Mutating a nanobody against an abalone WSC domain protein

The target is WSC domain-containing protein ARB_07867-like, from Haliotis rufescens.

Target sequence, possibly a single domain: MGCYPDDPNRMLKDFREESDVMTREWCLVKCREGNYTFAGLEHYTHCFCGDSYVESVYPKKAESECNTPCTGNPQQMCGGVWRLSVFICR

Starting nanobody, numbered sequentially rather than by an antibody scheme: EVQLVESGGGLVQPGGSLRLSCAASGVTFSNYIMGWFRQAPGKGREFVATHINFKGRGRTNYADSVKGRFTISRDNAGNSVYLQMNSLRAEDTAVYYCLFANLDPDYDYPPLEYWGQGTQVTVSS

Here is the predicted structure of the unmutated complex.
Amino acid sequence: MGCYPDDPNRMLKDFREESDVMTREWCLVKCREGNYTFAGLEHYTHCFCGDSYVESVYPKKAESECNTPCTGNPQQMCGGVWRLSVFICR
Amino acid sequence: EVQLVESGGGLVQPGGSLRLSCAASGVTFSNYIMGWFRQAPGKGREFVATHINFKGRGRTNYADSVKGRFTISRDNAGNSVYLQMNSLRAEDTAVYYCLFANLDPDYDYPPLEYWGQGTQVTVSS
Repeated sequence: MGCYPDDPNRMLKDFREESDVMTREWCLVKCREGNYTFAGLEHYTHCFCGDSYVESVYPKKAESECNTPCTGNPQQMCGGVWRLSVFICR
Repeated sequence: EVQLVESGGGLVQPGGSLRLSCAASGVTFSNYIMGWFRQAPGKGREFVATHINFKGRGRTNYADSVKGRFTISRDNAGNSVYLQMNSLRAEDTAVYYCLFANLDPDYDYPPLEYWGQGTQVTVSS
């Protein structure tokens, strides 16, 4: 889906986990197992899941703002500073 | 307040070596990344090498373009990070930035990342 802003109230509110070996696939599996619609990667190590978000609060940003590599696969980008790399996991 | 100062850049011939240093002050976080990104003229910032400290575990990651040629290291106190660059190529020409990123999610927004001012590396025959 692209790169989205995040804030302390969180775009995706329903699940959160961190890993020193984070990958996009790991986060997608976690969110799919929890039956969530969206997976979001943030700032090297963070995985968030949720079923909905408020688009007027979290409008899409340029992909270049999601430039922090995933700790488990540095060829993948895991969001950025207060930026989520968001995927549909259903 | 975290501050980062890079040094060690310069002009070298292809095949040469440089060692970059980054001195950090004000670092007190438990979970963090330190490392190097670079930016060539007209391009975006590119990941080079990182060292993560996470729940007592240390890991390093390298961009494929530098793996086997560059080595990241740090001192005992973790206040400095180094990048040994060997077998340098013209495509390694860039401003190299030292990074410190706070990975503790309990800290207030922002800042999560701290950057040095950059050091120029030029590889030219």

All structures and binding effects here, however plausible, are computed rather than measured.

The first mutant changes R to Q at position 57 and Y to M at position 109. In CDR2, R57 forms a salt bridge with target D20; in CDR3, Y109 rests on target P8. When evaluated, the pair is predicted to hurt binding, so the starting design remains the incumbent. Q57 only grazes D20 and M109 finds no steady partner. Either loss could be responsible.

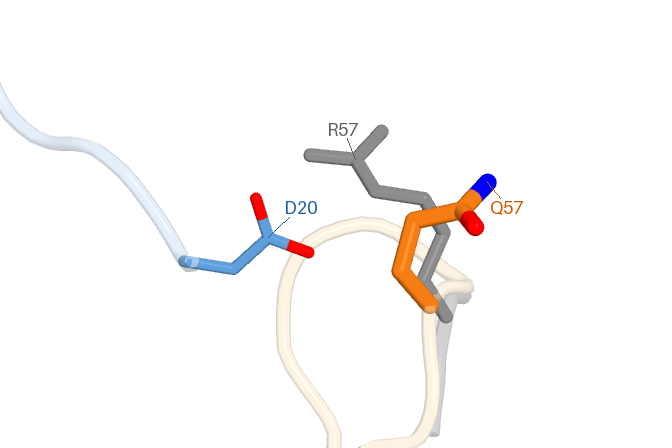
R to Q at position 57 near target D20, with the old side chain gray, the new one orange and the target blue. In every panel, a dashed line is a polar contact in that particular model; some don't hold up in repeat predictions, and the text doesn't count them.

Next comes I to L at position 52, a CDR2 residue lying against target D20. This is flagged as probably tighter in the model and becomes the incumbent. L52 also reaches target T71, perhaps because leucine branches farther from the backbone. Elsewhere, the binder's P105 gains a backbone hydrogen bond to target R16, while its F37 leaves target P69.

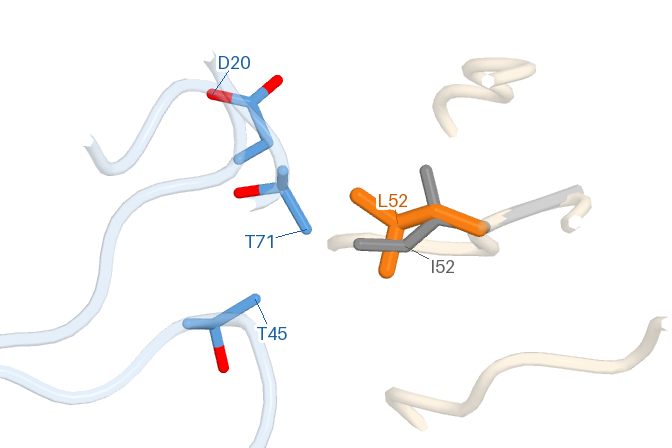
I to L at position 52, with target D20, T45 and T71.

I to L at position 33 accompanies P to L at position 105. I33, in CDR1, touches target Y44, and P105, in CDR3, makes that backbone bond to R16. Computed binding is tighter, and both mutations are carried forward. L33 keeps Y44, whereas L105 bonds through its backbone to target R10 and nestles against target E42, H43, H46 and W82. Binder D106 gains a salt bridge with R16. Covering this largely aromatic patch plausibly explains the gain, though neither mutation is tested alone.

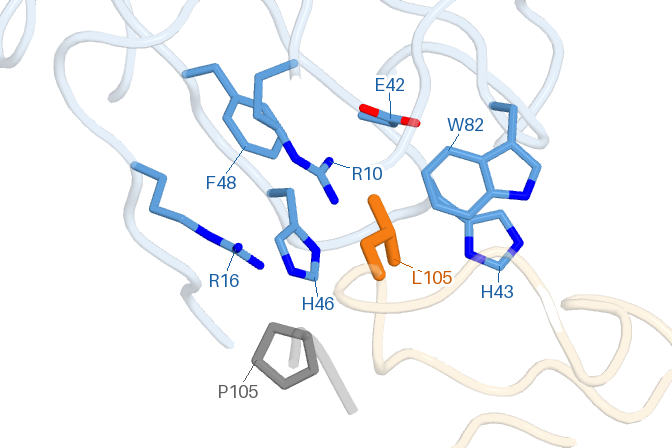
P to L at position 105, with target R10, R16, E42, H43, H46 and W82.

Another mutant pairs N to K at position 31 with R to N at position 57. N31, in CDR1, skims target E18, and R57 bridges to target D20. Evaluation predicts that this hurts binding. K31 forms a salt bridge with E18, but the bridge to D20 disappears, apparently a poor trade.

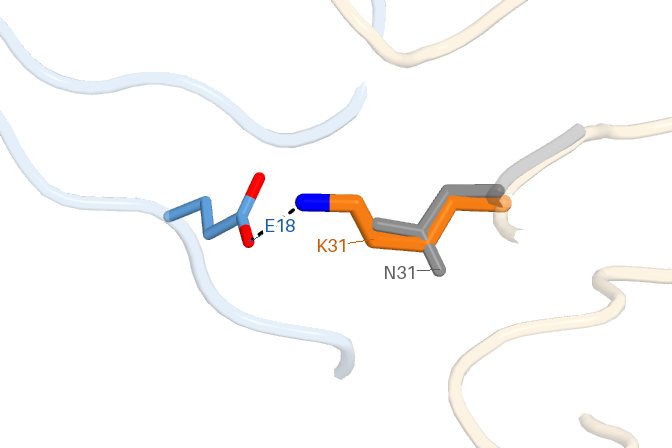
N to K at position 31, with target E18.

R to Y at position 59 comes with L to I at position 112. R59, in CDR2, bonds to the backbone of target D20 and touches V21; L112, in CDR3, lies against target H43, V81 and W82. The prediction flags this as probably far looser than the incumbent. Y59 hydrogen-bonds to D20 but loses V21, I112 retains only a brush with H43, and binder L105 loses its bond to target R10. Poorer packing in either loop may contribute.

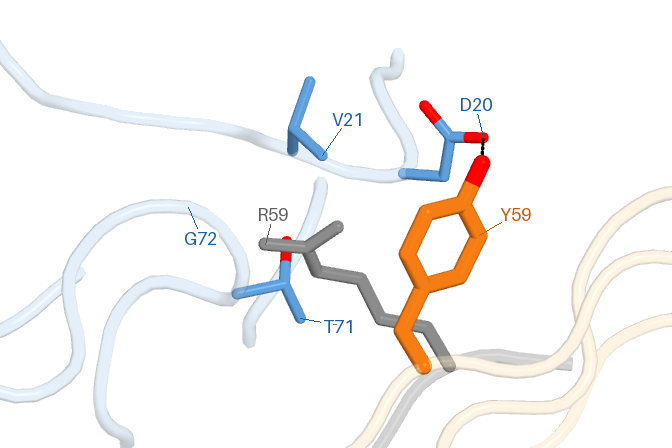
R to Y at position 59, with target D20, V21, T71 and G72.

L to I at position 52 is combined with N to G at position 102. In the incumbent, L52 contacts target D20, T45 and T71, while N102 in CDR3 scarcely meets target H43. Computed binding is much weaker. I52 keeps only D20, consistent with the earlier preference for leucine, and glycine may add a cost by making CDR3 more flexible.

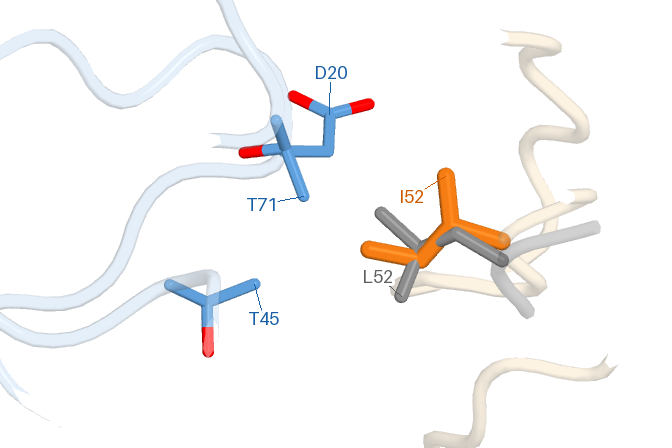
L to I at position 52, with target D20, T45 and T71.

E to T at position 113 alters a CDR3 residue that hydrogen-bonds to target H43 and lies against both H43 and V81. On evaluation, it is predicted to hurt binding greatly. The complex cannot be modelled reliably, so the new contacts are unknown. Threonine may be too short to replace glutamate's bond.

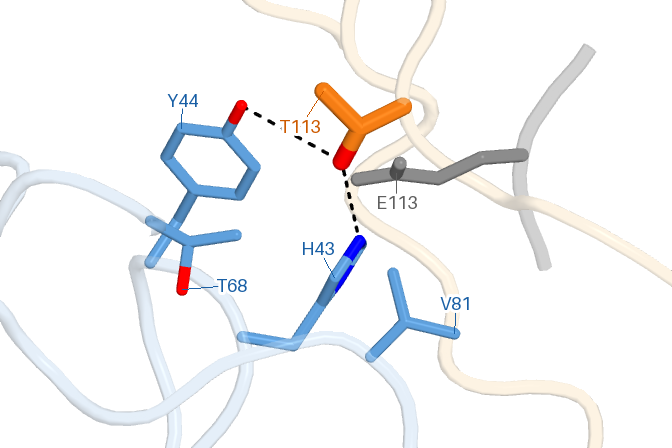
E to T at position 113, with target H43, Y44, T68 and V81.

L to V at position 33 and E to G at position 113 shorten the side chain on target Y44 and remove the one bonded to target H43. The model flags the pair as probably far looser. Again no trustworthy arrangement emerges. Losing the glutamate could suffice, leaving valine's effect unclear.

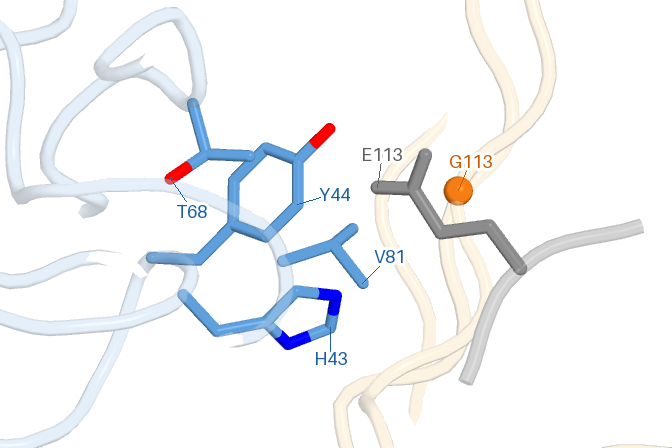
E to G at position 113, with target H43, Y44, T68 and V81.

N to R at position 31 changes only the residue that skims target E18. Computed binding is weaker, although R31 forms a salt bridge with E18. The contacts do not explain this. As with lysine here, the bridge may fail to repay the cost of ordering a long side chain and stripping away its water.

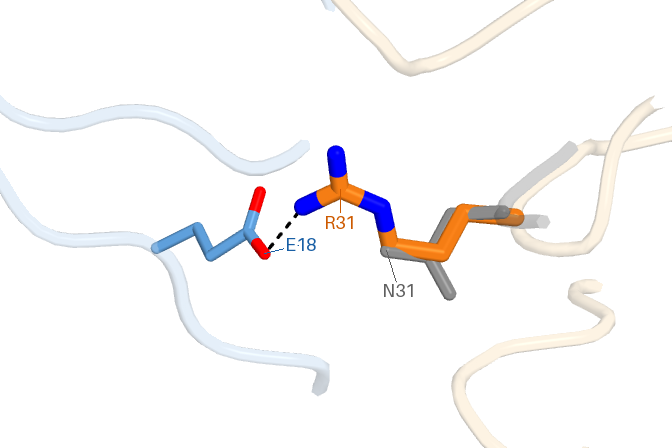
N to R at position 31, with target E18.

E to L at position 113 puts a hydrophobic side chain where glutamate meets target H43 and V81. Evaluation predicts a large loss of binding. L113 still touches V81 but gives up H43, and binder D106 loses its bridge to target R16. Contacts gained elsewhere do not compensate, suggesting that this position needs glutamate's polar end.

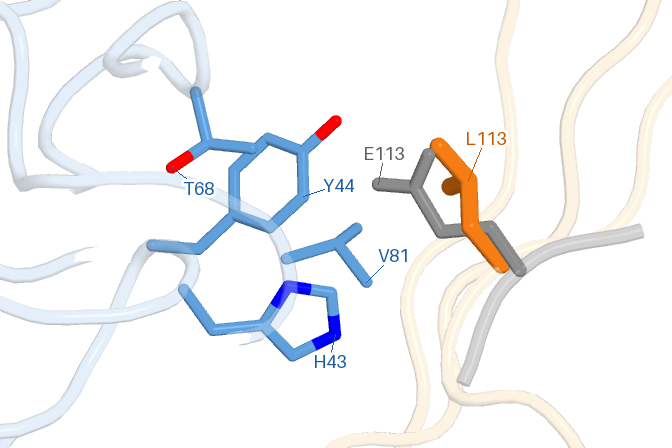
E to L at position 113, with target H43, Y44, T68 and V81.

D to R at position 108 reverses the charge of a CDR3 residue resting on target P8. It is flagged as probably looser in the model. R108 has no lasting target contact, and the bridge from binder D106 to target R16 goes too. A positive charge may be unwelcome in a loop that binds near target arginines.

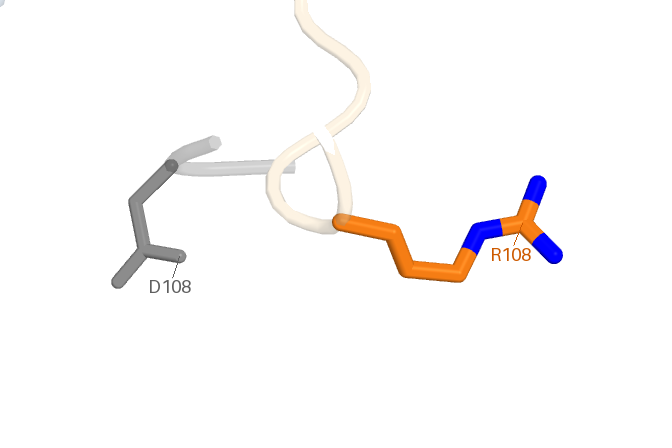
D to R at position 108, with the old binder laid onto the new pose and no target residue close enough to draw.

L to V at position 33 now joins L to K at position 52. L33 touches target Y44, and L52 sits against target D20, T45 and T71. Computed binding is far weaker. Without a dependable structure, the cost of a shorter side chain cannot be separated from that of a new charge.

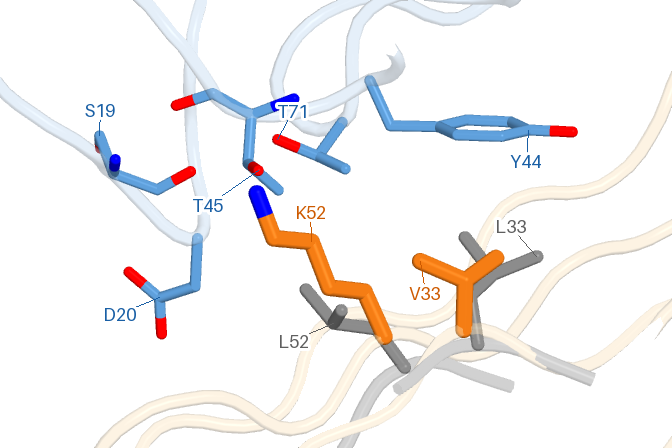
L to K at position 52 and L to V at position 33, laid onto the earlier design's pose, with target D20, Y44, T45 and T71.

A to D at position 101 is tried with E to Y at position 113. A101, in CDR3, only brushes target H43 and Y44, while E113 bonds to H43. When evaluated, the pair is predicted to hurt binding badly. Y113 keeps only target V81, and binder L112 loses V81 and W82. D101 does hydrogen-bond to H43, so a bond from another position seems insufficient to offset these losses.

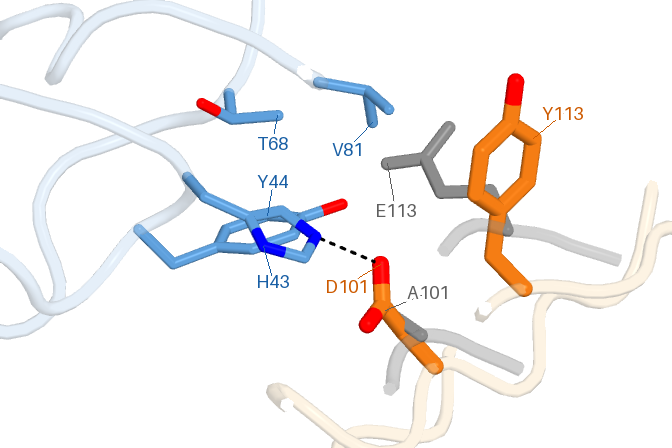
E to Y at position 113 and A to D at position 101, with target H43, Y44, T68 and V81.

F to L at position 54 is paired with L to P at position 105. F54, in CDR2, covers target E18, S19 and D20, and L105 covers the patch around target H46. The prediction flags this as probably looser. L54 trades E18 for target T45, while P105 touches only target R16 and H46. Uncovering much of the patch is a likely cause, though position 54 may share the cost.

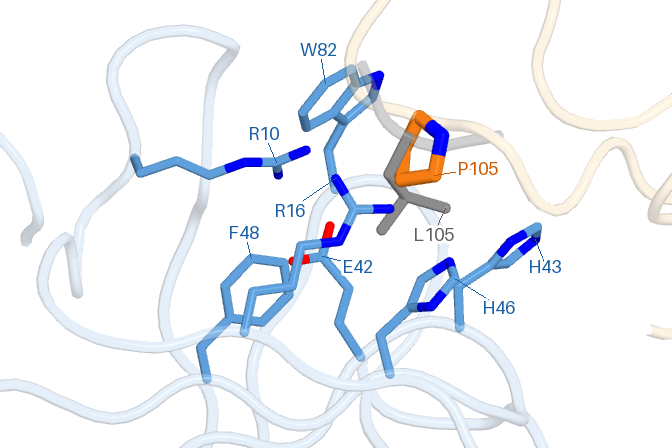
L to P at position 105, with target R10, R16, E42, H43, H46 and W82.

L to A at position 112 trims the side chain lying on target H43, V81 and W82. Computed binding is much weaker. A112 hardly reaches H43, and binder L105 loses target R10, E42 and H43. Binder P110 and P111 pick up contacts with W82 without rescuing the design. L112 appears both to fill this surface and to hold the loop in place.

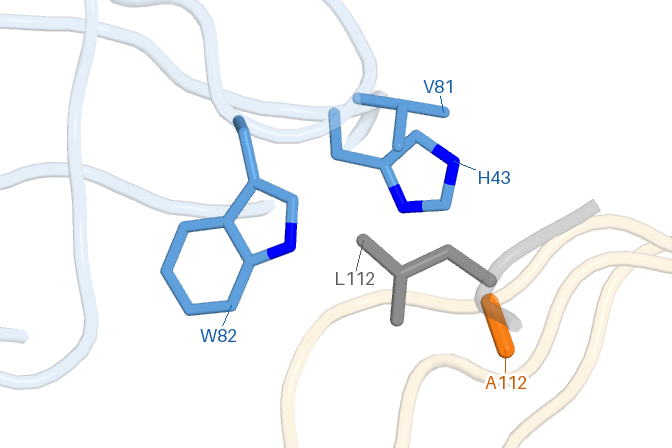
L to A at position 112, with target H43, V81 and W82.

L to K at position 52 and L to H at position 105 put polar groups where the leucines meet the target's D20 and H46 regions, respectively. Evaluation predicts severe harm to binding. K52 gains a salt bridge with D20 as binder R57 loses its own, and binder F54 leaves target E18 and S19. H105 makes only a backbone bond to target R16. The new polar contacts seem poor substitutes for the lost packing.

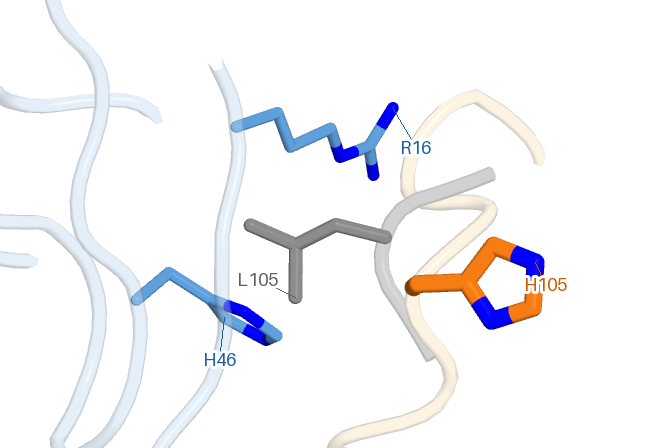
L to H at position 105, with the old binder laid onto the new pose and target R16 and H46 drawn.

L to I at position 105 comes with D to R at position 108. L105 contacts target R10, E42, H43, H46 and W82, and D108 touches target P8. Computed binding is weaker. I105 exchanges H43 and W82 for target F48, and R108 has no stable partner. Because R108 is unfavorable alone, isoleucine's own effect is uncertain.

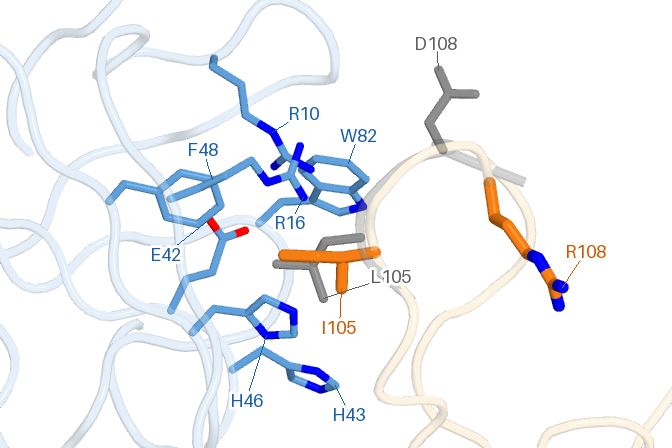
L to I at position 105 and D to R at position 108, with target R10, E42, H43, H46, F48 and W82.

The best design overall carries I to L at position 33, I to L at position 52 and P to L at position 105. It is predicted to bind far better than the start, with a confidently modelled interface.

Final sequence: EVQLVESGGGLVQPGGSLRLSCAASGVTFSNYLMGWFRQAPGKGREFVATHLNFKGRGRTNYADSVKGRFTISRDNAGNSVYLQMNSLRAEDTAVYYCLFANLDLDYDYPPLEYWGQGTQVTVSS

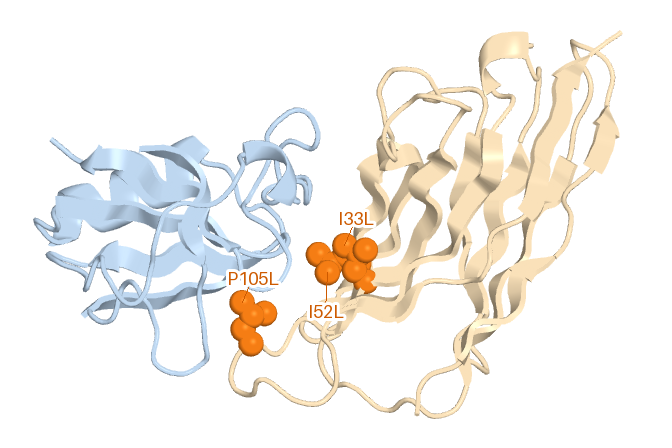
The final complex, with the target pale blue, the binder pale orange and side chains that differ from the start as orange spheres.

The predictions favor a CDR3 that covers target H43, H46, V81 and W82 with leucines at binder positions 105 and 112, and bonds to H43 through glutamate at 113. Single mutations support L112 and E113 most strongly. Acidic binder residues also suit this loop, with D106 pairing with target R16 and D108 resting on target P8.

Around target D20, the predictions favor leucine over isoleucine at binder position 52. With less certainty, since they change only alongside other residues, they favor the binder's aromatic F54, its arginines at 57 and 59, and L33 against target Y44. Framework residues F47, N61 and D64 contact the target loop spanning P69 to Q75 but remain untested.

The predictions argue against replacing binder E113, shrinking the interface leucines or making them polar, and placing positive charge at 31 or 108. Even mutants that gain a salt bridge can be computed to bind more weakly, so a new contact is best judged alongside whatever the rest of the binder gives up.